The target is a DUF3168 domain-containing protein.

Target sequence: MIGAELQKAIFSALTADPALCDGRVYDNPPDDAQRLAATGAAWPYLAIGDDQVVDDGNTCSDGWEAFADIHVWSRALPRSKIEAKTLIAAVVERLSLLSTVDGFDVLVAALETSRTFRDPDGITEHGVVTMRFLLDPA

Starting antibody Fv, numbered sequentially along each chain: VH: QVQLQESGPGLVKPSQTLSLTCSFSGFSFTASLTSVGWIRQPSGKGLEWLAHILSDDLKAYNPSLKSRLTISKDTSKNQVSLKITSVTAADTAVYFCAHRVYLPIGLEYWGQGTLVTVSS VL: DIQMTQSTSSLSASVGDRVTITCRASQSIDDYLNWYQQKPGKAVKLLIYYADNLESGVPSRFSGSGSGTDYTLTISSLQQEDFATYFCQQALNLPWTFGQGTKLEIK

Co-folded model of the target and the binder:
Amino acid sequence: MIGAELQKAIFSALTADPALCDGRVYDNPPDDAQRLAATGAAWPYLAIGDDQVVDDGNTCSDGWEAFADIHVWSRALPRSKIEAKTLIAAVVERLSLLSTVDGFDVLVAALETSRTFRDPDGITEHGVVTMRFLLDPA
Amino acid sequence: QVQLQESGPGLVKPSQTLSLTCSFSGFSFTASLTSVGWIRQPSGKGLEWLAHILSDDLKAYNPSLKSRLTISKDTSKNQVSLKITSVTAADTAVYFCAHRVYLPIGLEYWGQGTLVTVSS
Amino acid sequence: DIQMTQSTSSLSASVGDRVTITCRASQSIDDYLNWYQQKPGKAVKLLIYYADNLESGVPSRFSGSGSGTDYTLTISSLQQEDFATYFCQQALNLPWTFGQGTKLEIK
Repeated sequence: MIGAELQKAIFSALTADPALCDGRVYDNPPDDAQRLAATGAAWPYLAIGDDQVVDDGNTCSDGWEAFADIHVWSRALPRSKIEAKTLIAAVVERLSLLSTVDGFDVLVAALETSRTFRDPDGITEHGVVTMRFLLDPA
Repeated sequence: QVQLQESGPGLVKPSQTLSLTCSFSGFSFTASLTSVGWIRQPSGKGLEWLAHILSDDLKAYNPSLKSRLTISKDTSKNQVSLKITSVTAADTAVYFCAHRVYLPIGLEYWGQGTLVTVSS
Repeated sequence: DIQMTQSTSSLSASVGDRVTITCRASQSIDDYLNWYQQKPGKAVKLLIYYADNLESGVPSRFSGSGSGTDYTLTISSLQQEDFATYFCQQALNLPWTFGQGTKLEIK
């Protein structure tokens, strides 16, 4: 299944040595206390959003276009903005170089959009990276 | 003190392979989220990013030159190397190595550059 | 590729002047914009990162501003040592790309 293999490849790229956020990379993030207990810190962390897979093929080709959102969460006062932007750029760099998805050739791995937001609480910075992938069956 | 020093051949004949070495000190290349990269500047022109290599051996190349470039590291010697195959006069430039401490904070430390001339 | 444009290739100014250098990206780069100073025979020096953060050891007369596609470097009171070429660079997406440079010359 292309969505599951893409998510595995994304997870592997973000947790490759050295792992981003000390390995706090999740598809379903546990709460603050659980992250703290498991890793020694609750922040920063990454969340892999649900991907959207669109059949890119037509009558002449088989292919898939996929969009994946990566969420960056930072609470590093007073430097949450810098930390969040640094992690966004690290995500973009690693995923732009993604070449291995089991069962597929990666034709394109590129940034679609990137945005950062300060939450209304004034202390949490949230980044969203959308990556675009074009995949053909290997 | 972070320091980087380029070394190269100075003069290279067309069609040969240009080999460059960046020797560095004052940081560990095994530290997380660090990279060393290569940038060049033809005379009177702007800067062109060529390649970089990260502490996890992830490599990135400028697509316009990718087929001719090879970057590698030797962490035991604190060195990063770049090879450019099949050089032409267009590859005549000053070549810089530069170190990025944190992704994506800019290139914080640069070498002084080494001039490479491609001439018959 | 994200293209970076510095529309002015050369500026003439006097010591004490306020100088502004501009840089435009071909698409939004969300403040992933760095500024560098280059002098002949010297290592290139990072001045500003993430659009408006001053690198350690850089004089406070340098500042950066802008957002989206449009960014500026300002030198509030030009000093003799500031005559150099200045480059912007985007660090959002590979390949990393630089502006063509703006040479700041003594008037």

All structures and binding effects described here come from computation rather than experiment.

## Step 1: VH L103W

VH L103W, in CDR-H3, was predicted to be deleterious and was dropped. The leucine had rested against A90 on a target helix. The tryptophan variant could not be placed reliably, so crowding by the larger ring is only a possible explanation.

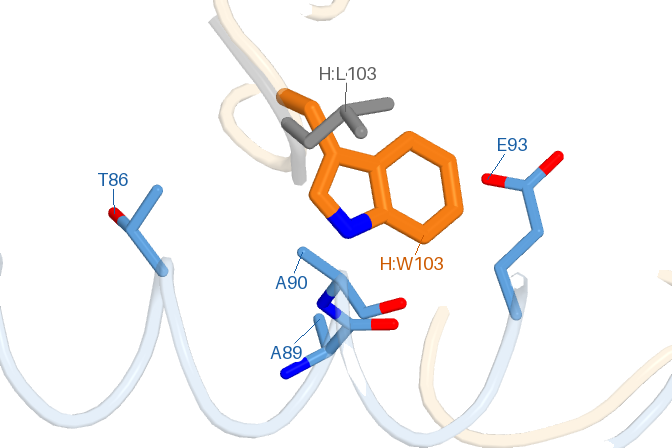
VH L103W near target T86, A89, A90 and E93, with the old side chain in gray, the new one in orange and target residues in blue. Throughout, dashed lines are the polar contacts of just the one model drawn; the text goes by what most predictions agree on, which may be fewer bonds.

## Step 2: VL Y50W

The CDR-L2 change VL Y50W ranked lower than the parent, still the starting design. The tyrosine had lain against target I82 and K85 and hydrogen-bonded to both the backbone and side chain of T86. The variant's binding geometry was uncertain, but tryptophan is bulkier and lacks the hydroxyl, so it may not reproduce those bonds.

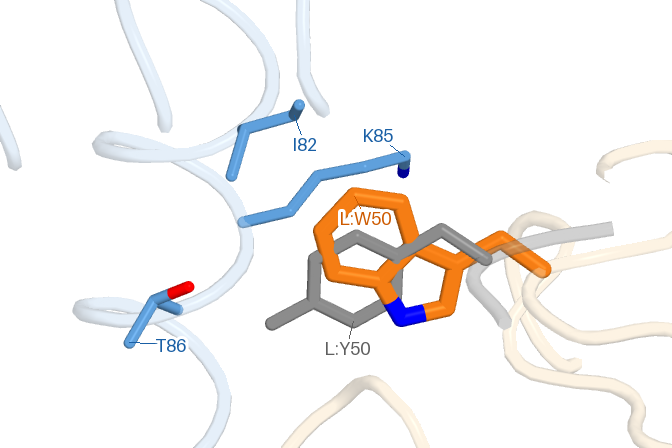
VL Y50W beside target I82, K85 and T86.

## Step 3: VH P104I

With VH P104I in CDR-H3, the design ranked far lower, and proline stayed. It had contacted target T86 and A89, whereas no dependable complex emerged for isoleucine. Proline restricts the backbone, so it may have held the loop in a shape that fitted the helix.

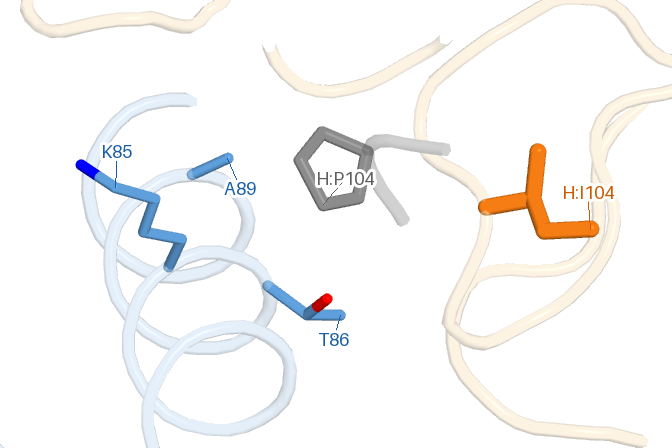
VH P104I overlaid on the parent's pose, with target K85, T86 and A89.

## Step 4: VL D30Q

VL D30Q, in CDR-L1, was predicted to be strongly deleterious and was discarded. The aspartate had engaged target K85 through a salt bridge and a backbone hydrogen bond. Uncharged glutamine cannot form a salt bridge, a plausible cause of the drop, although its own contacts could not be established.

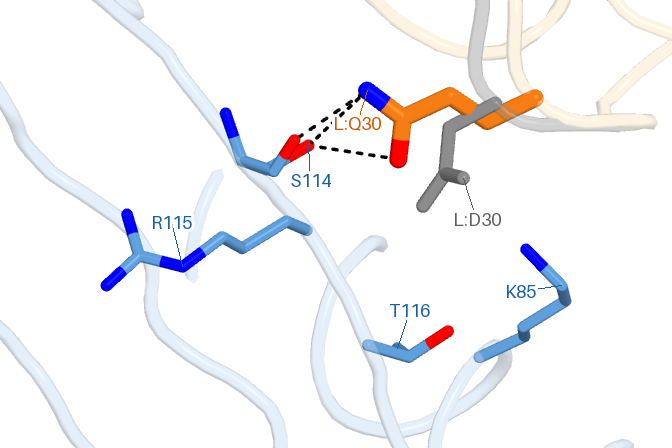
VL D30Q with target K85, S114, R115 and T116.

## Step 5: VL W96Y

VL W96Y, in CDR-L3, ranked far higher, and this variant became the parent. Tryptophan had only grazed target E93, while tyrosine formed a hydrogen bond to it. A phenolic hydroxyl is a good donor for a carboxylate, and this pairing probably accounted for the gain.

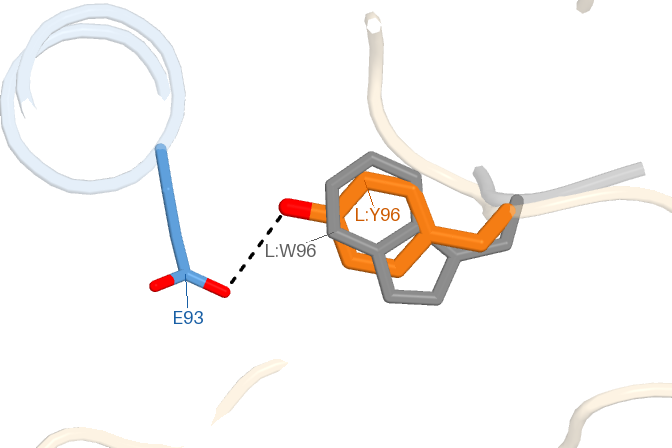
VL W96Y beside target E93.

## Step 6: VH A60M

In CDR-H2, VH A60M ranked far below the new parent and was rejected. Alanine had touched target L97; methionine reached both L97 and E93. Elsewhere, however, VL Y32 lost contact with target A89, and VL L94 with target L97. The longer side chain may have disturbed the wider fit, showing how an added local contact can come at a cost.

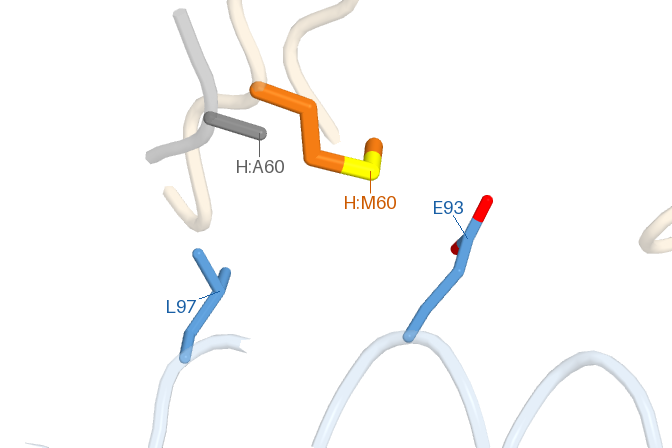
VH A60M with target E93 and L97.

## Step 7: VH L58D

A strongly deleterious effect was predicted for VH L58D in CDR-H2, so the parent was kept. The leucine had made a hydrophobic contact with target L97. No trustworthy placement was found for the variant, but a short, charged aspartate would be expected to suit that nonpolar neighbor poorly.

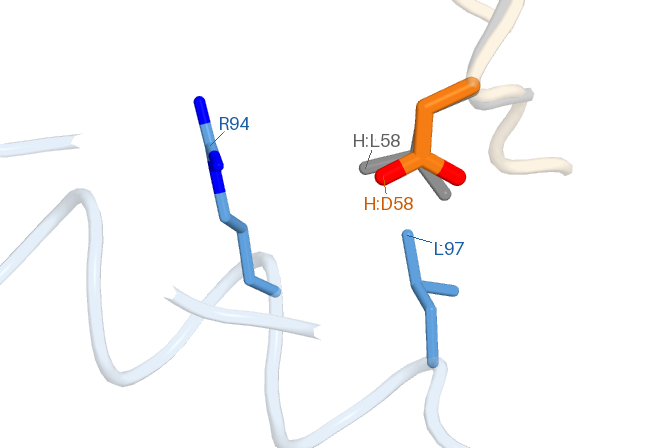
VH L58D superimposed on the parent's pose, near target R94 and L97.

## Step 8: VH L103D

VH L103D, in CDR-H3, ranked far lower and was not retained. In this parent the leucine lay against target T86. Aspartate instead formed a salt bridge with target R79, and VL Y50 gained packing against target T86, but the hydrogen bond from VL Y96 to target E93 disappeared. The new ion pair apparently could not make up for that bond and the leucine's contact. Together with step 1, this suggested a preference for a medium-sized nonpolar side chain.

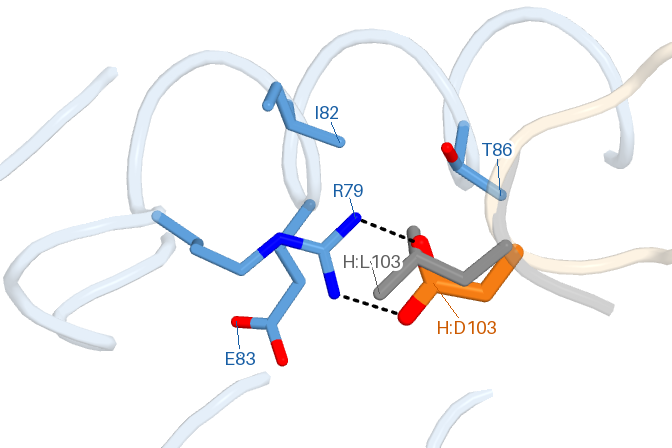
VH L103D among target R79, I82, E83 and T86.

## Step 9: VH L54K

The CDR-H2 change VH L54K was predicted to be highly deleterious and was set aside. Leucine had made only marginal contact with target E93, and the lysine variant had no reliable geometry, so the contacts did not explain the loss. A nearby acid was not enough to make a positive charge favorable.

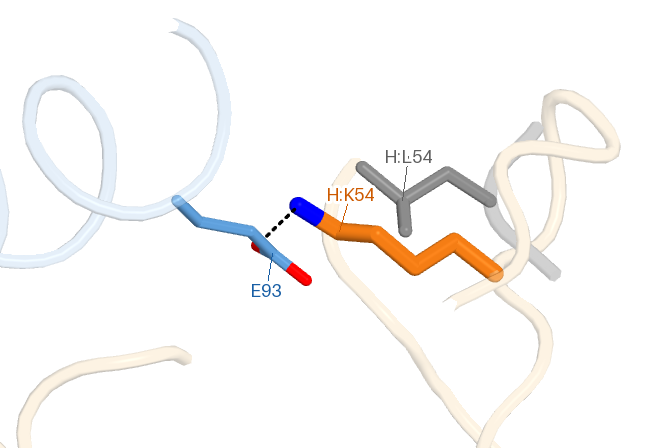
VH L54K near target E93.

## Step 10: VL N93I

VL N93I, in CDR-L3, was predicted to be beneficial and joined VL W96Y in the parent. Both side chains contacted L111 on a target strand, but isoleucine probably offered that leucine a better hydrophobic partner than a polar amide did. New contacts of VL Y50 with target T86 and VL N53 with target I82 may also have helped.

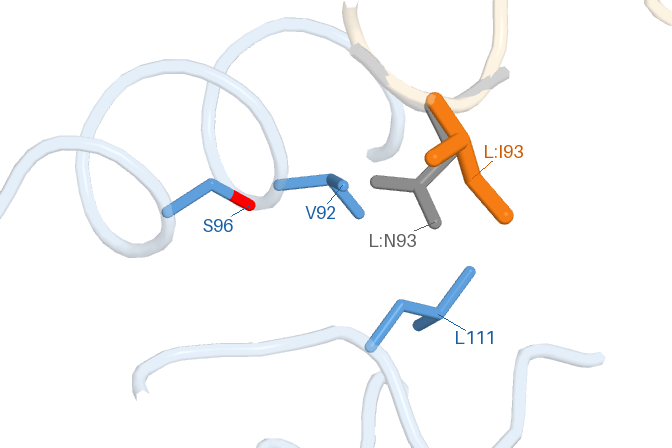
VL N93I with target V92, S96 and L111.

## Step 11: VL Y32F

In CDR-L1, VL Y32F was predicted to be neutral, leaving the parent unchanged. Phenylalanine preserved the ring's contacts with target K85, I88 and A89 but lost the hydrogen bond to the K85 backbone. That bond therefore seemed to contribute little overall.

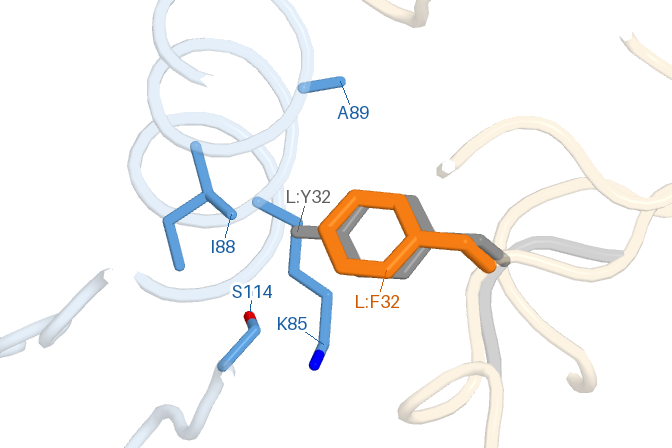
VL Y32F beside target K85, I88, A89 and S114.

## Step 12: VL Y32I

VL Y32I ranked about level with the parent, which kept its tyrosine. Isoleucine still touched target K85 but gave up I88, A89 and the backbone hydrogen bond. Meanwhile, VL D30 gained contacts with target S114 and R115 and a hydrogen bond to T116, which may have offset those losses.

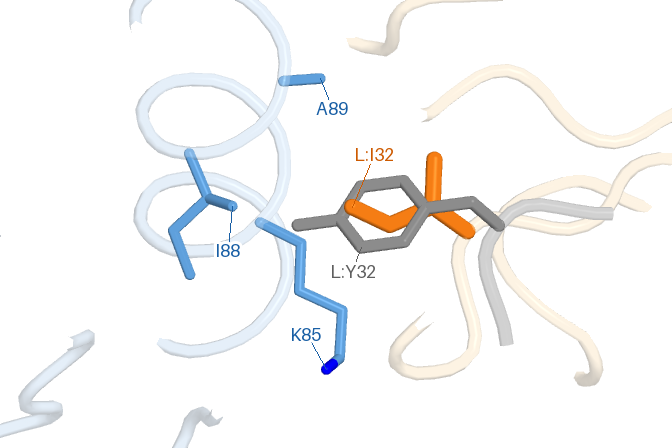
VL Y32I beside target K85, I88 and A89.

## Step 13: VH H52W

VH H52W, in CDR-H2, ranked higher and was carried forward. Histidine had hydrogen-bonded to target E93, which tryptophan merely brushed, so the benefit probably arose indirectly. VH L54 now met target P18, VH S55 hydrogen-bonded to the backbone of target D17, and VL Y96 settled against target E93. In exchange, VH S32, VH L58 and VL Y32 lost their contacts with target P18, L97 and I88, respectively. The larger ring may have reseated CDR-H2 against the target loop containing D17 and P18.

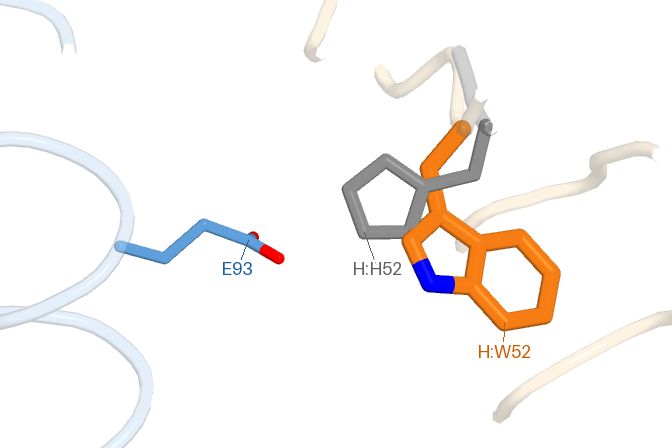
VH H52W near target E93.

## Step 14: VH T30S

The prediction for VH T30S in CDR-H1 was neutral, and the change was not adopted. Neither residue made a persistent contact with the target, consistent with a dispensable methyl group. VH Y102 lost its contact with target T86 at no evident cost.

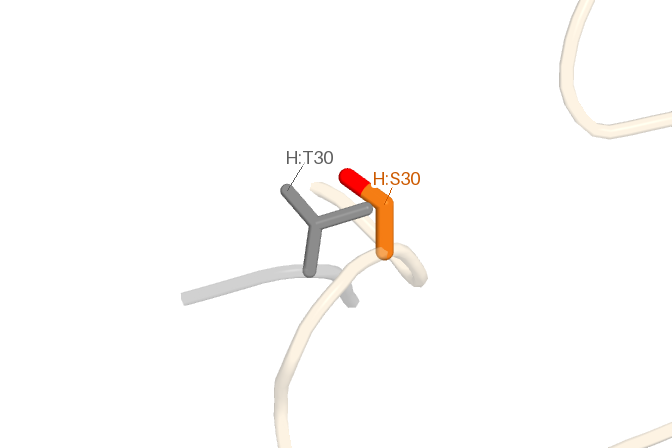
VH T30S, with no target residue close enough to be drawn.

## Step 15: VH R100N

VH R100N, in CDR-H3, ranked far lower, so arginine remained. It had formed a salt bridge with target E93. The variant could not be positioned with confidence, but asparagine is shorter and uncharged, making loss of that ion pair a likely cause.

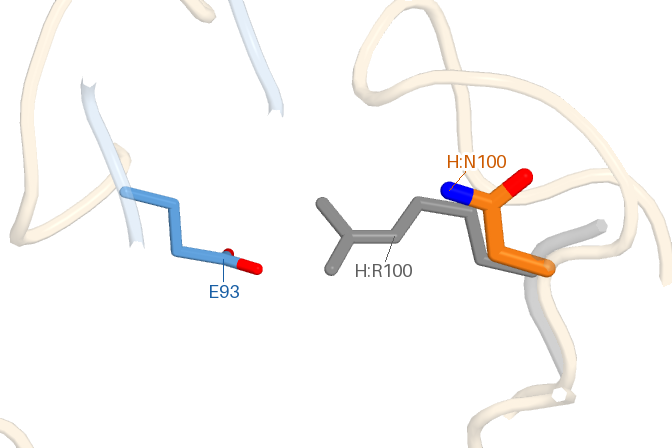
VH R100N laid onto the parent's pose, with target E93.

## What the predictions favor

The best design of the series carried VH H52W + VL N93I + VL W96Y. It ranked far higher than the start, and its interface was predicted with confidence.

Final sequence: VH: QVQLQESGPGLVKPSQTLSLTCSFSGFSFTASLTSVGWIRQPSGKGLEWLAWILSDDLKAYNPSLKSRLTISKDTSKNQVSLKITSVTAADTAVYFCAHRVYLPIGLEYWGQGTLVTVSS VL: DIQMTQSTSSLSASVGDRVTITCRASQSIDDYLNWYQQKPGKAVKLLIYYADNLESGVPSRFSGSGSGTDYTLTISSLQQEDFATYFCQQALILPYTFGQGTKLEIK

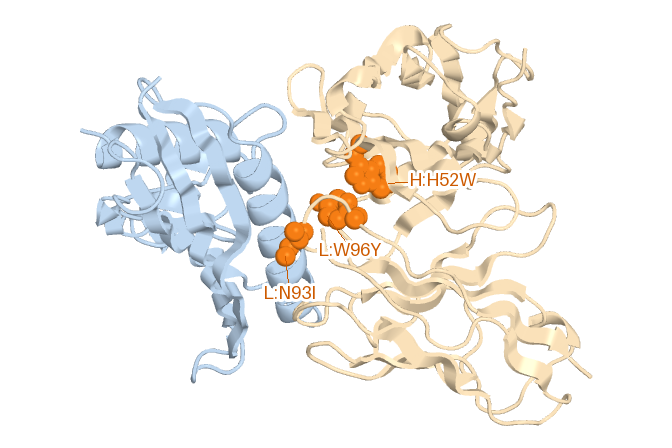
The whole final complex, with the target in pale blue, the binder in pale orange and side chains that differ from the start as orange spheres.

The predictions favored a binder covering the target's helical surface from I82 to L97, with E93 as its polar anchor. In the final model, that glutamate received a positive charge from VH R100 and hydrogen bonds from VL Y96 and VH Y102. Near target K85, aspartate was preferred to glutamine at VL 30, although the final model showed hydrogen bonds to target K85 and S114 without the original salt bridge.

Around these polar sites, the preference was for well-fitted, largely nonpolar side chains: leucine at VH 58 and VH 103, proline at VH 104, a small alanine at VH 60 beside target L97, tyrosine at VL 50 against target T86, and isoleucine at VL 93 against target L111. Tryptophan was favored at VH 52, with VH L54 and VH S55 reaching the target's D17–P18 loop. VL 32 and VH 30 tolerated the replacements tried.

The predictions argued against extra bulk at VH 60, VH 103 and VL 50, against replacing VH P104, and against removing the charge of VH R100 or VL D30. They also disfavored the charged replacements tried for the leucines at VH 54, 58 and 103, even where a new salt bridge formed.